# Reshaping a minibinder against a DUF3343 protein

The target is a DUF3343 domain-containing protein from Eubacteriales, possibly one domain of a longer chain. Its site is an exposed strand and the residues around it, where a 67-residue minibinder docks. All structures and binding effects here are computed predictions, not experimental findings.

Target sequence: MIRDHYGLAAFRSRQQAIYFANQLQRAGVRASTVNTPREVSLGCGISVRFDPGQMAKAQSLLRRTNPTTLIGLYDATRDERSVALKRVSTSSF

Starting binder: MLAKVTVSGYDITIDVNDDNEFVLRIQPTEEFAKTDGPQFMKRHIFDTLEEALAKLKKAEKALKALQ

In silico complex, binder last:
Amino acid sequence: MIRDHYGLAAFRSRQQAIYFANQLQRAGVRASTVNTPREVSLGCGISVRFDPGQMAKAQSLLRRTNPTTLIGLYDATRDERSVALKRVSTSSF
Amino acid sequence: MLAKVTVSGYDITIDVNDDNEFVLRIQPTEEFAKTDGPQFMKRHIFDTLEEALAKLKKAEKALKALQ
Repeated sequence: MIRDHYGLAAFRSRQQAIYFANQLQRAGVRASTVNTPREVSLGCGISVRFDPGQMAKAQSLLRRTNPTTLIGLYDATRDERSVALKRVSTSSF
Repeated sequence: MLAKVTVSGYDITIDVNDDNEFVLRIQPTEEFAKTDGPQFMKRHIFDTLEEALAKLKKAEKALKALQ
């Protein structure tokens, strides 16, 4: 049973994650910072969780700003015993 | 690490966590991760090794079918 569906943008820099969350919020997208899932990175990192229905806005912002510490943009689903992440392209090309 | 299979650009691994649960992960290999395009990652937690191994075999078969 799927319990949660969310957009996730993972960063190595806490400051870049916070900046991105603020950009989304200014664009009317509910967004907050969360710890980066271990599946994405074993090191300490901060991710931005946001409404997956707004993935196109997130993708466009990331392509335009090209933040230097972005690990990736993901469409995520999670239930009690599992996590699945699908990578969404952030390349302009 | 209790098991590892590499297939179609993915590593499928089984490990035991601190709670004695069997954790199966599907992740792109380092080489495949560098490429652009669609990719995925999955983690599943099982109570027994038998369940985790059964999932590993199913995942391997599914990934081979994508070649």

The binder's fourth strand pairs with the target through backbone hydrogen bonds to target Arg81, Val83, Leu85 and Arg87. Each variant is compared with the working design, the best one so far.

## Asp36→Thr + Phe46→Met

Do marginal contacts matter? Binder loop residue Asp36 grazes target Arg87, Ser89 and Ser91, while Phe46, on the fourth strand, brushes target Arg81.

The pair is predicted to diminish binding sharply and is dropped. The model cannot place this variant reliably, so its contacts are unknown, and neither mutation can be singled out.

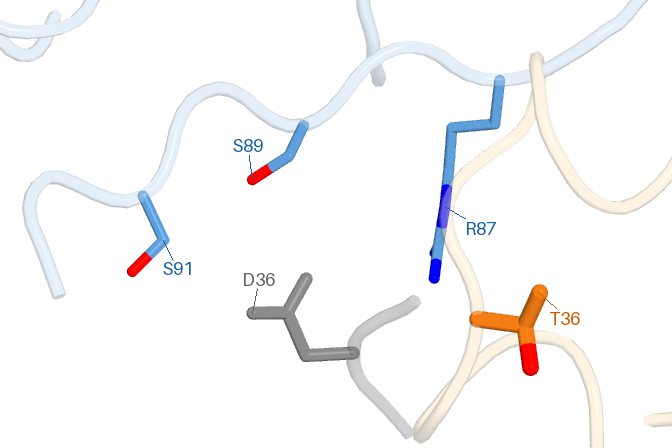
Asp36→Thr, laid onto the earlier pose near target Arg87, Ser89 and Ser91, with the old side chain gray, the new one orange and target residues blue. The close-ups each come from a single predicted structure, whose polar contacts are dashed; the text counts only contacts that most of the models share.

## Lys42→Tyr

What does an aromatic ring do on the pairing strand? Binder Lys42 rests against target Ala84.

Tyrosine is predicted to boost binding and enters the working design. It still meets Ala84, while binder Arg43 gains contact with target Ser82 and a hydrogen bond to the target Arg81 backbone. Binder Ile45 loses its packing against Arg81. Tyrosine favors strands and may cover the small alanine better than flexible lysine.

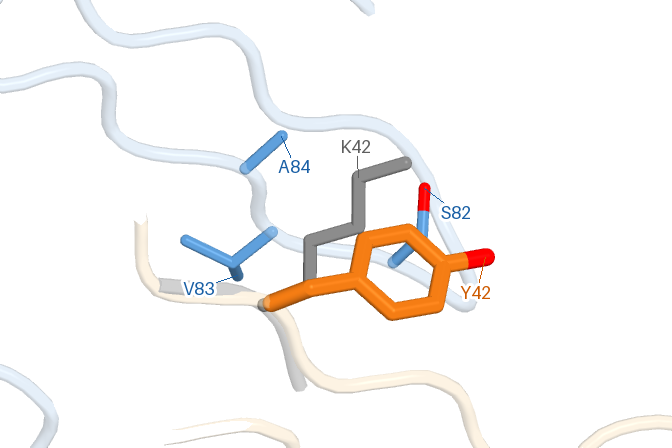
Lys42→Tyr beside target Ser82, Val83 and Ala84.

## Met41→Ile

How does a branched side chain fare next door? Binder Met41 lies against target Tyr74 and Leu85 and pairs with the Leu85 backbone.

This mutation is predicted to boost binding and is kept. Isoleucine retains those contacts and adds target Glu39, and binder Ile45 settles back against target Arg81. Branching close to the backbone probably steadies the strand while filling this largely nonpolar patch.

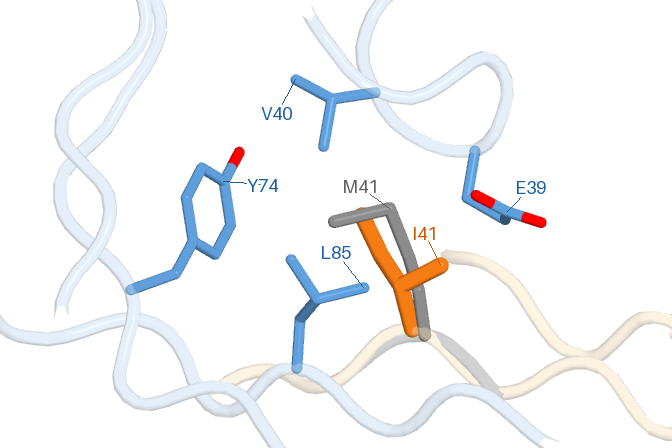
Met41→Ile among target Glu39, Val40, Tyr74 and Leu85.

## Glu21→Val + Ile41→Glu

Can an acid and a nonpolar residue trade places? Binder Glu21, on the third strand, forms a salt bridge with target Arg81. Binder Ile41 touches target Glu39, Tyr74 and Leu85.

Together they are predicted to diminish binding greatly, and both are discarded. Val21 makes no lasting target contact, and Glu41 keeps only Leu85. The lost salt bridge could be responsible, as could an acid placed in a greasy patch near target Glu39.

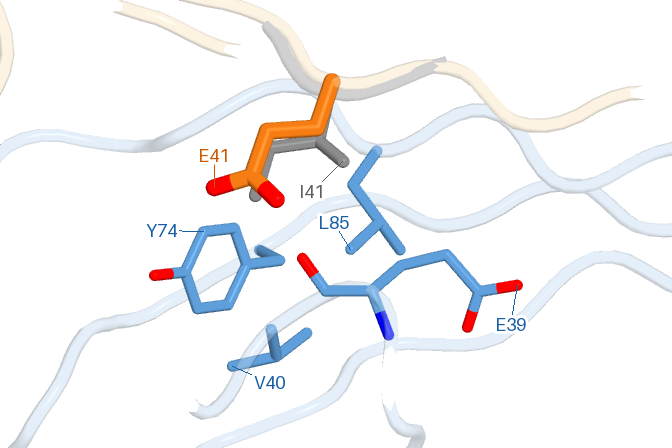
Ile41→Glu with target Glu39, Val40, Tyr74 and Leu85.

## Val7→Ala

What happens when a residue outside the interface shrinks? Binder Val7, on the first strand, has no regular contact with the target.

Predicted binding is essentially unchanged, so valine stays. Alanine also remains clear of the target. Binder Arg25 gains a salt bridge with target Glu39 but also nears the like-charged target Arg38, effects that may cancel.

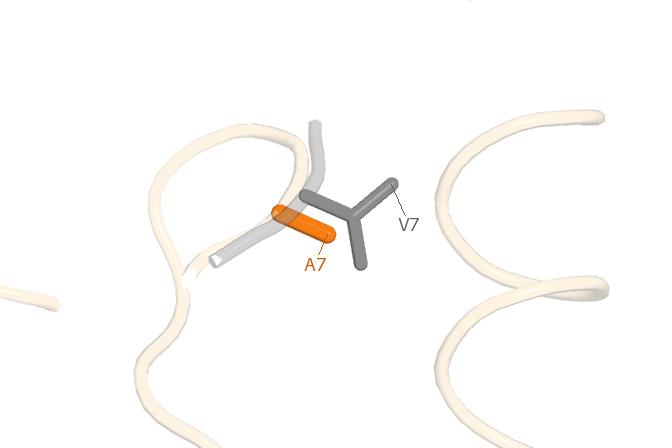
Val7→Ala, with no target residue close enough to draw.

## Ile41→Leu

Does the position of the branch matter? Binder Ile41 sits against target Glu39, Tyr74 and Leu85.

Its isomer is predicted to diminish binding and is set aside. Leucine keeps Tyr74 and Leu85 but exchanges Glu39 for target Val40. Since size and hydrophobicity hardly change, shape or leucine's weaker preference for strands is the likely cause.

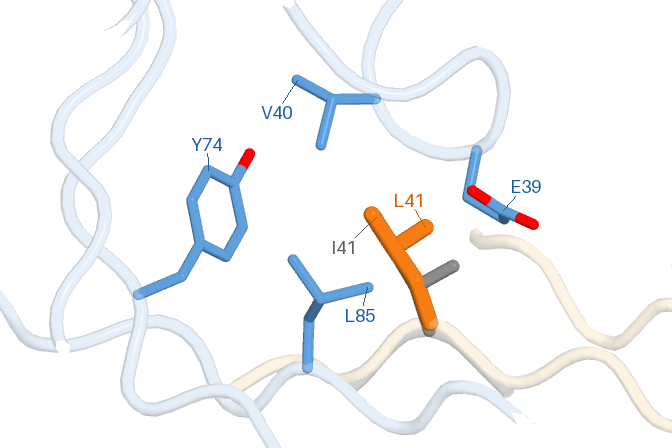
Ile41→Leu among target Glu39, Val40, Tyr74 and Leu85.

## Ala33→His + Gln39→Trp

How do larger rings fit around target Arg87? Binder Ala33, in the first helix, hydrogen-bonds to it through the backbone. Binder Gln39, on the fourth strand, lies along it and bonds through both backbone and side chain.

The combination is predicted to diminish binding and is not kept. Trp39 reaches target Tyr74 and still lies against Arg87, but loses the side-chain hydrogen bond. The backbones of binder residues 33, 35 and 37 all release Arg87, although binder Asp36 gains a salt bridge to it. Disturbing this network is a plausible cost, for which either mutation could be responsible.

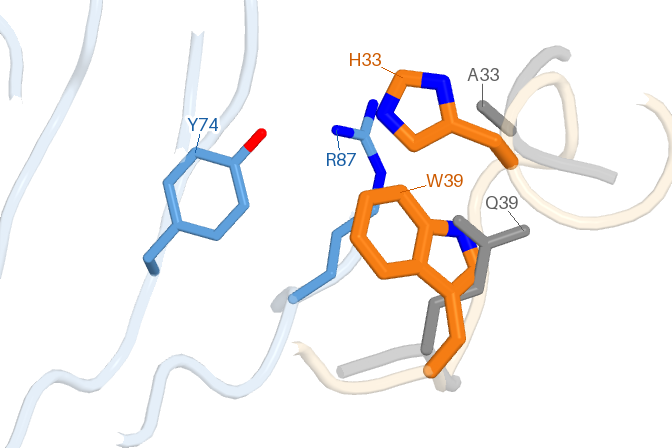
Ala33→His + Gln39→Trp near target Tyr74 and Arg87.

## Ile41→Tyr

How does a ring suit the patch formed by target Glu39, Tyr74 and Leu85? Binder Ile41 touches all of them.

Tyrosine is predicted to diminish binding substantially, so isoleucine remains. The ring meets Tyr74 and Leu85 but misses Glu39, and binder Arg43 also stops packing against Glu39. It may be too bulky to let its neighbors sit closely.

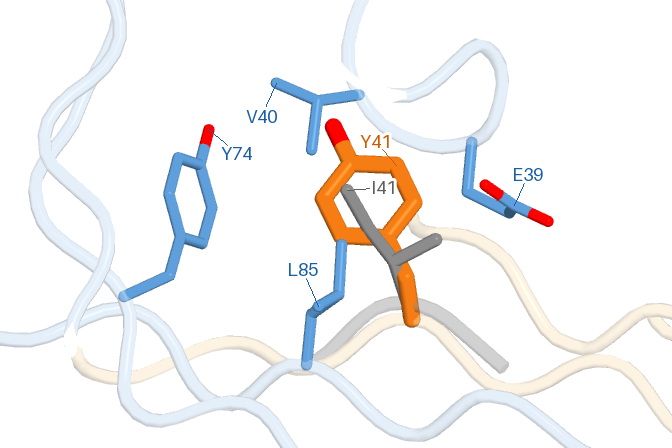
Ile41→Tyr with target Glu39, Val40, Tyr74 and Leu85.

## Ile41→Val

What about the same branching with one carbon fewer? Binder Ile41 spans target Glu39, Tyr74 and Leu85.

The shorter side chain is predicted to diminish binding steeply and is rejected. Valine holds Glu39 and Leu85 but falls short of Tyr74. This position appears to need isoleucine's reach as well as its branching.

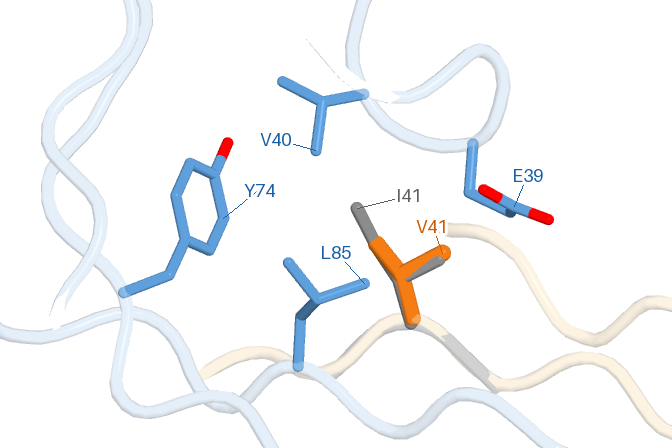
Ile41→Val among target Glu39, Val40, Tyr74 and Leu85.

## Asp36→Glu

Are two acids interchangeable in the loop? In the working design, binder Asp36 hydrogen-bonds to target Ser89.

Despite the conserved charge, glutamate is predicted to diminish binding severely and is dropped. It makes no consistent target contact, and target Arg87 loses hydrogen bonds from the backbones of binder Ala33 and Thr35 and from the binder Gln39 side chain. Short aspartate often stabilizes turns, so it may shape the loop around Arg87.

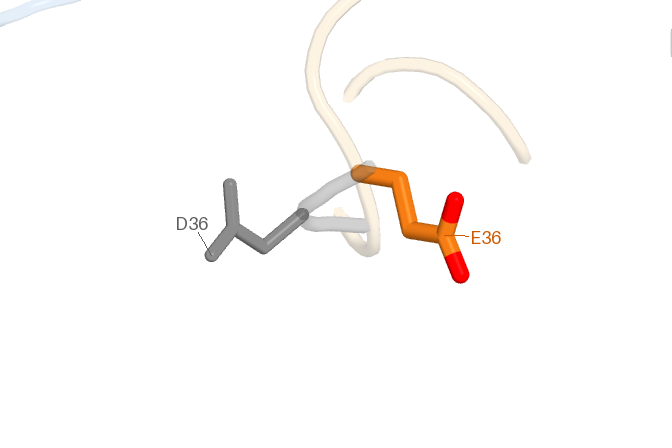
Asp36→Glu, with the old binder laid onto the new pose and no target residue near enough to draw.

## Ile45→Val

How much does side-chain length matter at the strand's far end? Binder Ile45 leans on target Arg81 and hydrogen-bonds to it through the backbone.

The model predicts about the same binding, and isoleucine is retained. Valine gives up the side-chain contact but preserves the hydrogen bonds, suggesting that the backbone does most of the work here.

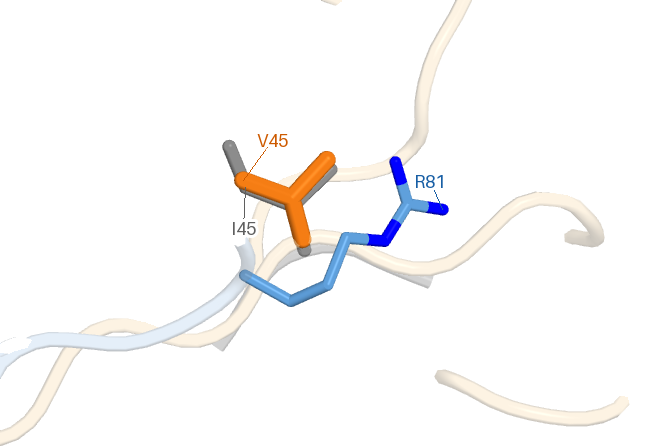
Ile45→Val beside target Arg81.

## Gln27→Ile + Lys64→Arg

What follows from one mutation at the interface's edge and one outside it? Binder Gln27, on the third strand, only skims target Glu39. Lys64, in the second helix, has no persistent target contact.

The pair is predicted to boost binding, and both join the working design. Ile27 nestles against Glu39, while Arg64 stays away from the target. Binder Arg25 also lies against Glu39 and forms a salt bridge with it, despite nearby target Arg38. Closer packing around Glu39 is a reasonable explanation, but neither mutation is tested alone.

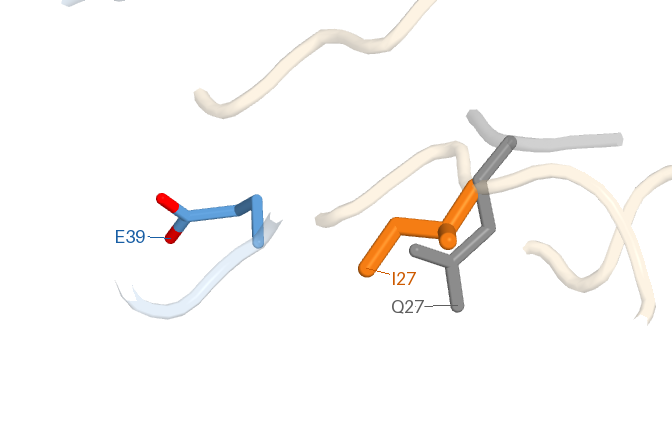
Gln27→Ile beside target Glu39.

## Arg25→Phe + Phe46→Met

What comes of removing a charge that meets both attraction and repulsion? Binder Arg25 bridges to target Glu39 while sitting near target Arg38. Binder Phe46 makes only glancing contact with target Arg81.

These mutations are predicted to diminish binding and are left behind. Phe25 touches Glu39 without a salt bridge, binder Ile27 loses its contact there, and Met46 still only brushes Arg81. The salt bridge may outweigh the repulsion, though Met46 could contribute to the decline.

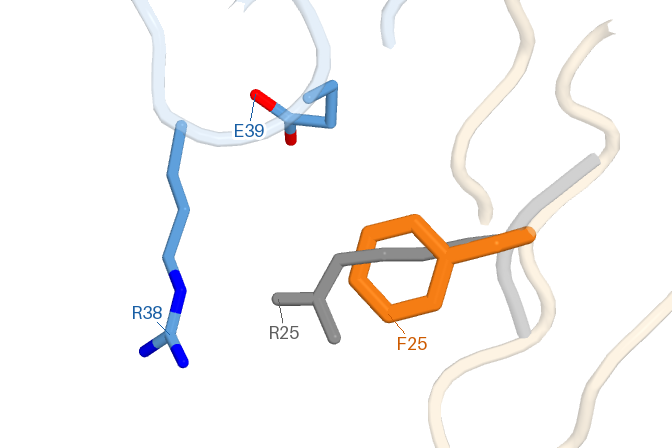
Arg25→Phe near target Arg38 and Glu39.

## Gln39→Glu

How does an acid fare beside target Arg87? Binder Gln39 lies along that arginine, making backbone and side-chain hydrogen bonds.

Glutamate is predicted to diminish binding heavily, so glutamine stays. No salt bridge appears. Only the backbone pairing survives at this position, and binder Ala33 loses its bond to Arg87. The neutral amide seems to fit this network in a way that an opposite charge cannot replace.

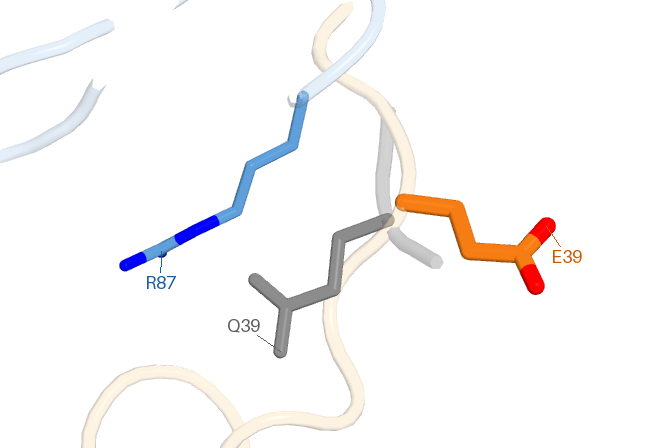
Gln39→Glu beside target Arg87.

## Phe40→Ser

What does a lightly engaged ring contribute? Binder Phe40, on the fourth strand, just grazes target Leu85.

Serine is predicted to diminish binding and is not adopted. It brushes target Leu85 and Lys86, so the contacts do not explain the result. Phenylalanine may help support the binder's own strand.

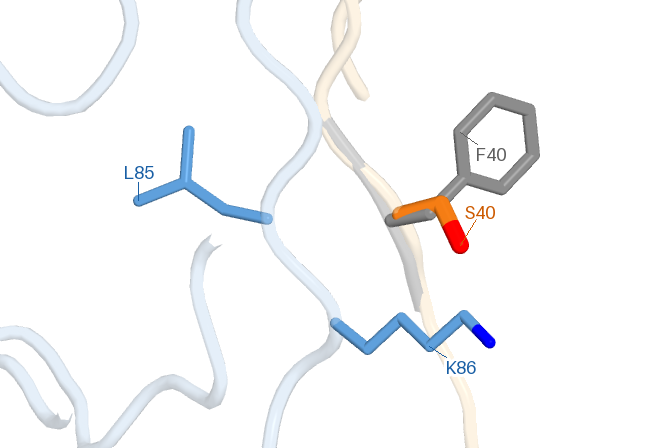
Phe40→Ser near target Leu85 and Lys86.

## Ala33→Trp + Gly37→Leu

What does extra bulk do at positions that bind through the backbone? Binder Ala33 and the loop residue Gly37 both hydrogen-bond to target Arg87 this way.

Predicted binding holds roughly steady, and the working design is unchanged. Both bonds persist, and Trp33 additionally touches target Ile71 and hydrogen-bonds to its backbone. Bulk seems tolerable while Arg87 stays held, although opposing effects of the two mutations are possible.

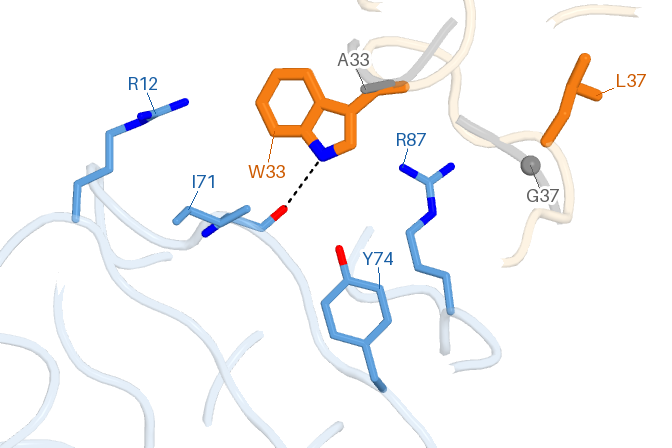
Ala33→Trp + Gly37→Leu with target Arg12, Ile71, Tyr74 and Arg87.

## Asp36→Arg

What does reversing the loop's charge do? Binder Asp36 now has only a faint contact with target Arg87.

Arginine is predicted to diminish binding by a wide margin and is discarded. Its own contact is similarly faint, but binder Ala33 and Thr35 lose their bonds to Arg87. Glutamate disrupts the same bonds, which points to loop geometry more than charge alone.

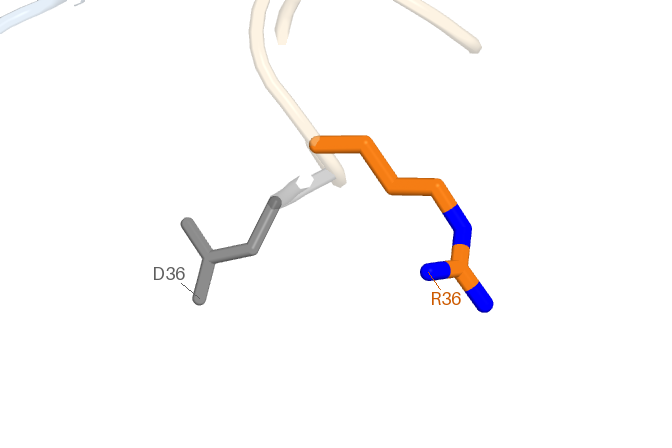
Asp36→Arg, with the old binder laid onto the new pose and no target residue within drawing range.

## Ala33→Arg

How does a long, charged side chain fare on the helix? Binder Ala33 contacts target Arg87 through its backbone.

No appreciable change in binding is predicted, so alanine remains. Arg33 keeps that bond and reaches the backbones of target Glu39 and Val40, while binder Arg43 loses its salt bridge to Glu39. The gain and loss may offset each other.

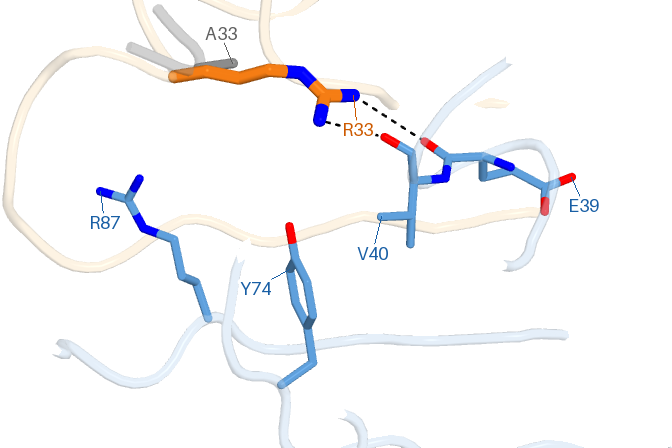
Ala33→Arg among target Glu39, Val40, Tyr74 and Arg87.

## The resulting design

The best design carries Gln27→Ile + Met41→Ile + Lys42→Tyr + Lys64→Arg. It is predicted to bind far better than the starting binder, with a confidently modelled interface.

Final binder: MLAKVTVSGYDITIDVNDDNEFVLRIIPTEEFAKTDGPQFIYRHIFDTLEEALAKLKKAEKALRALQ

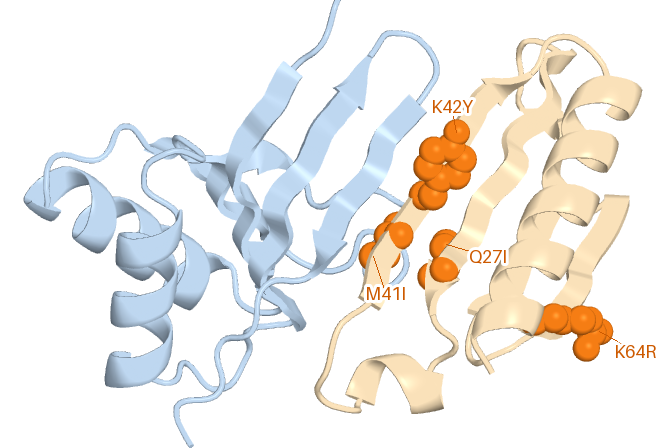
The final complex, with the target pale blue, the binder pale orange and side chains that differ from the start as orange spheres.

## What this target wants

The predictions favor a binder strand whose positions 39, 41, 43 and 45 pair with the backbone of target Arg87, Leu85, Val83 and Arg81. Position 41 prefers isoleucine, which reaches target Glu39, Tyr74 and Leu85 together, over longer, shorter, aromatic or differently branched alternatives. Tyrosine suits position 42, over target Ala84, and phenylalanine is favored over serine at 40.

Around target Arg87, the models favor neutral glutamine at binder position 39, aspartate at 36 and intact backbone bonds from 33, 35 and 37. Position 33 tolerates large side chains, and 45 accepts either isoleucine or valine.

The best design also surrounds target Glu39 with binder Arg25, Ile27 and Arg43, and offers target Arg81 the acids Glu21 and Asp47, though their separate contributions are untested. The predictions argue most strongly against replacing binder Asp36, putting an acid at 39 or changing the size of Ile41.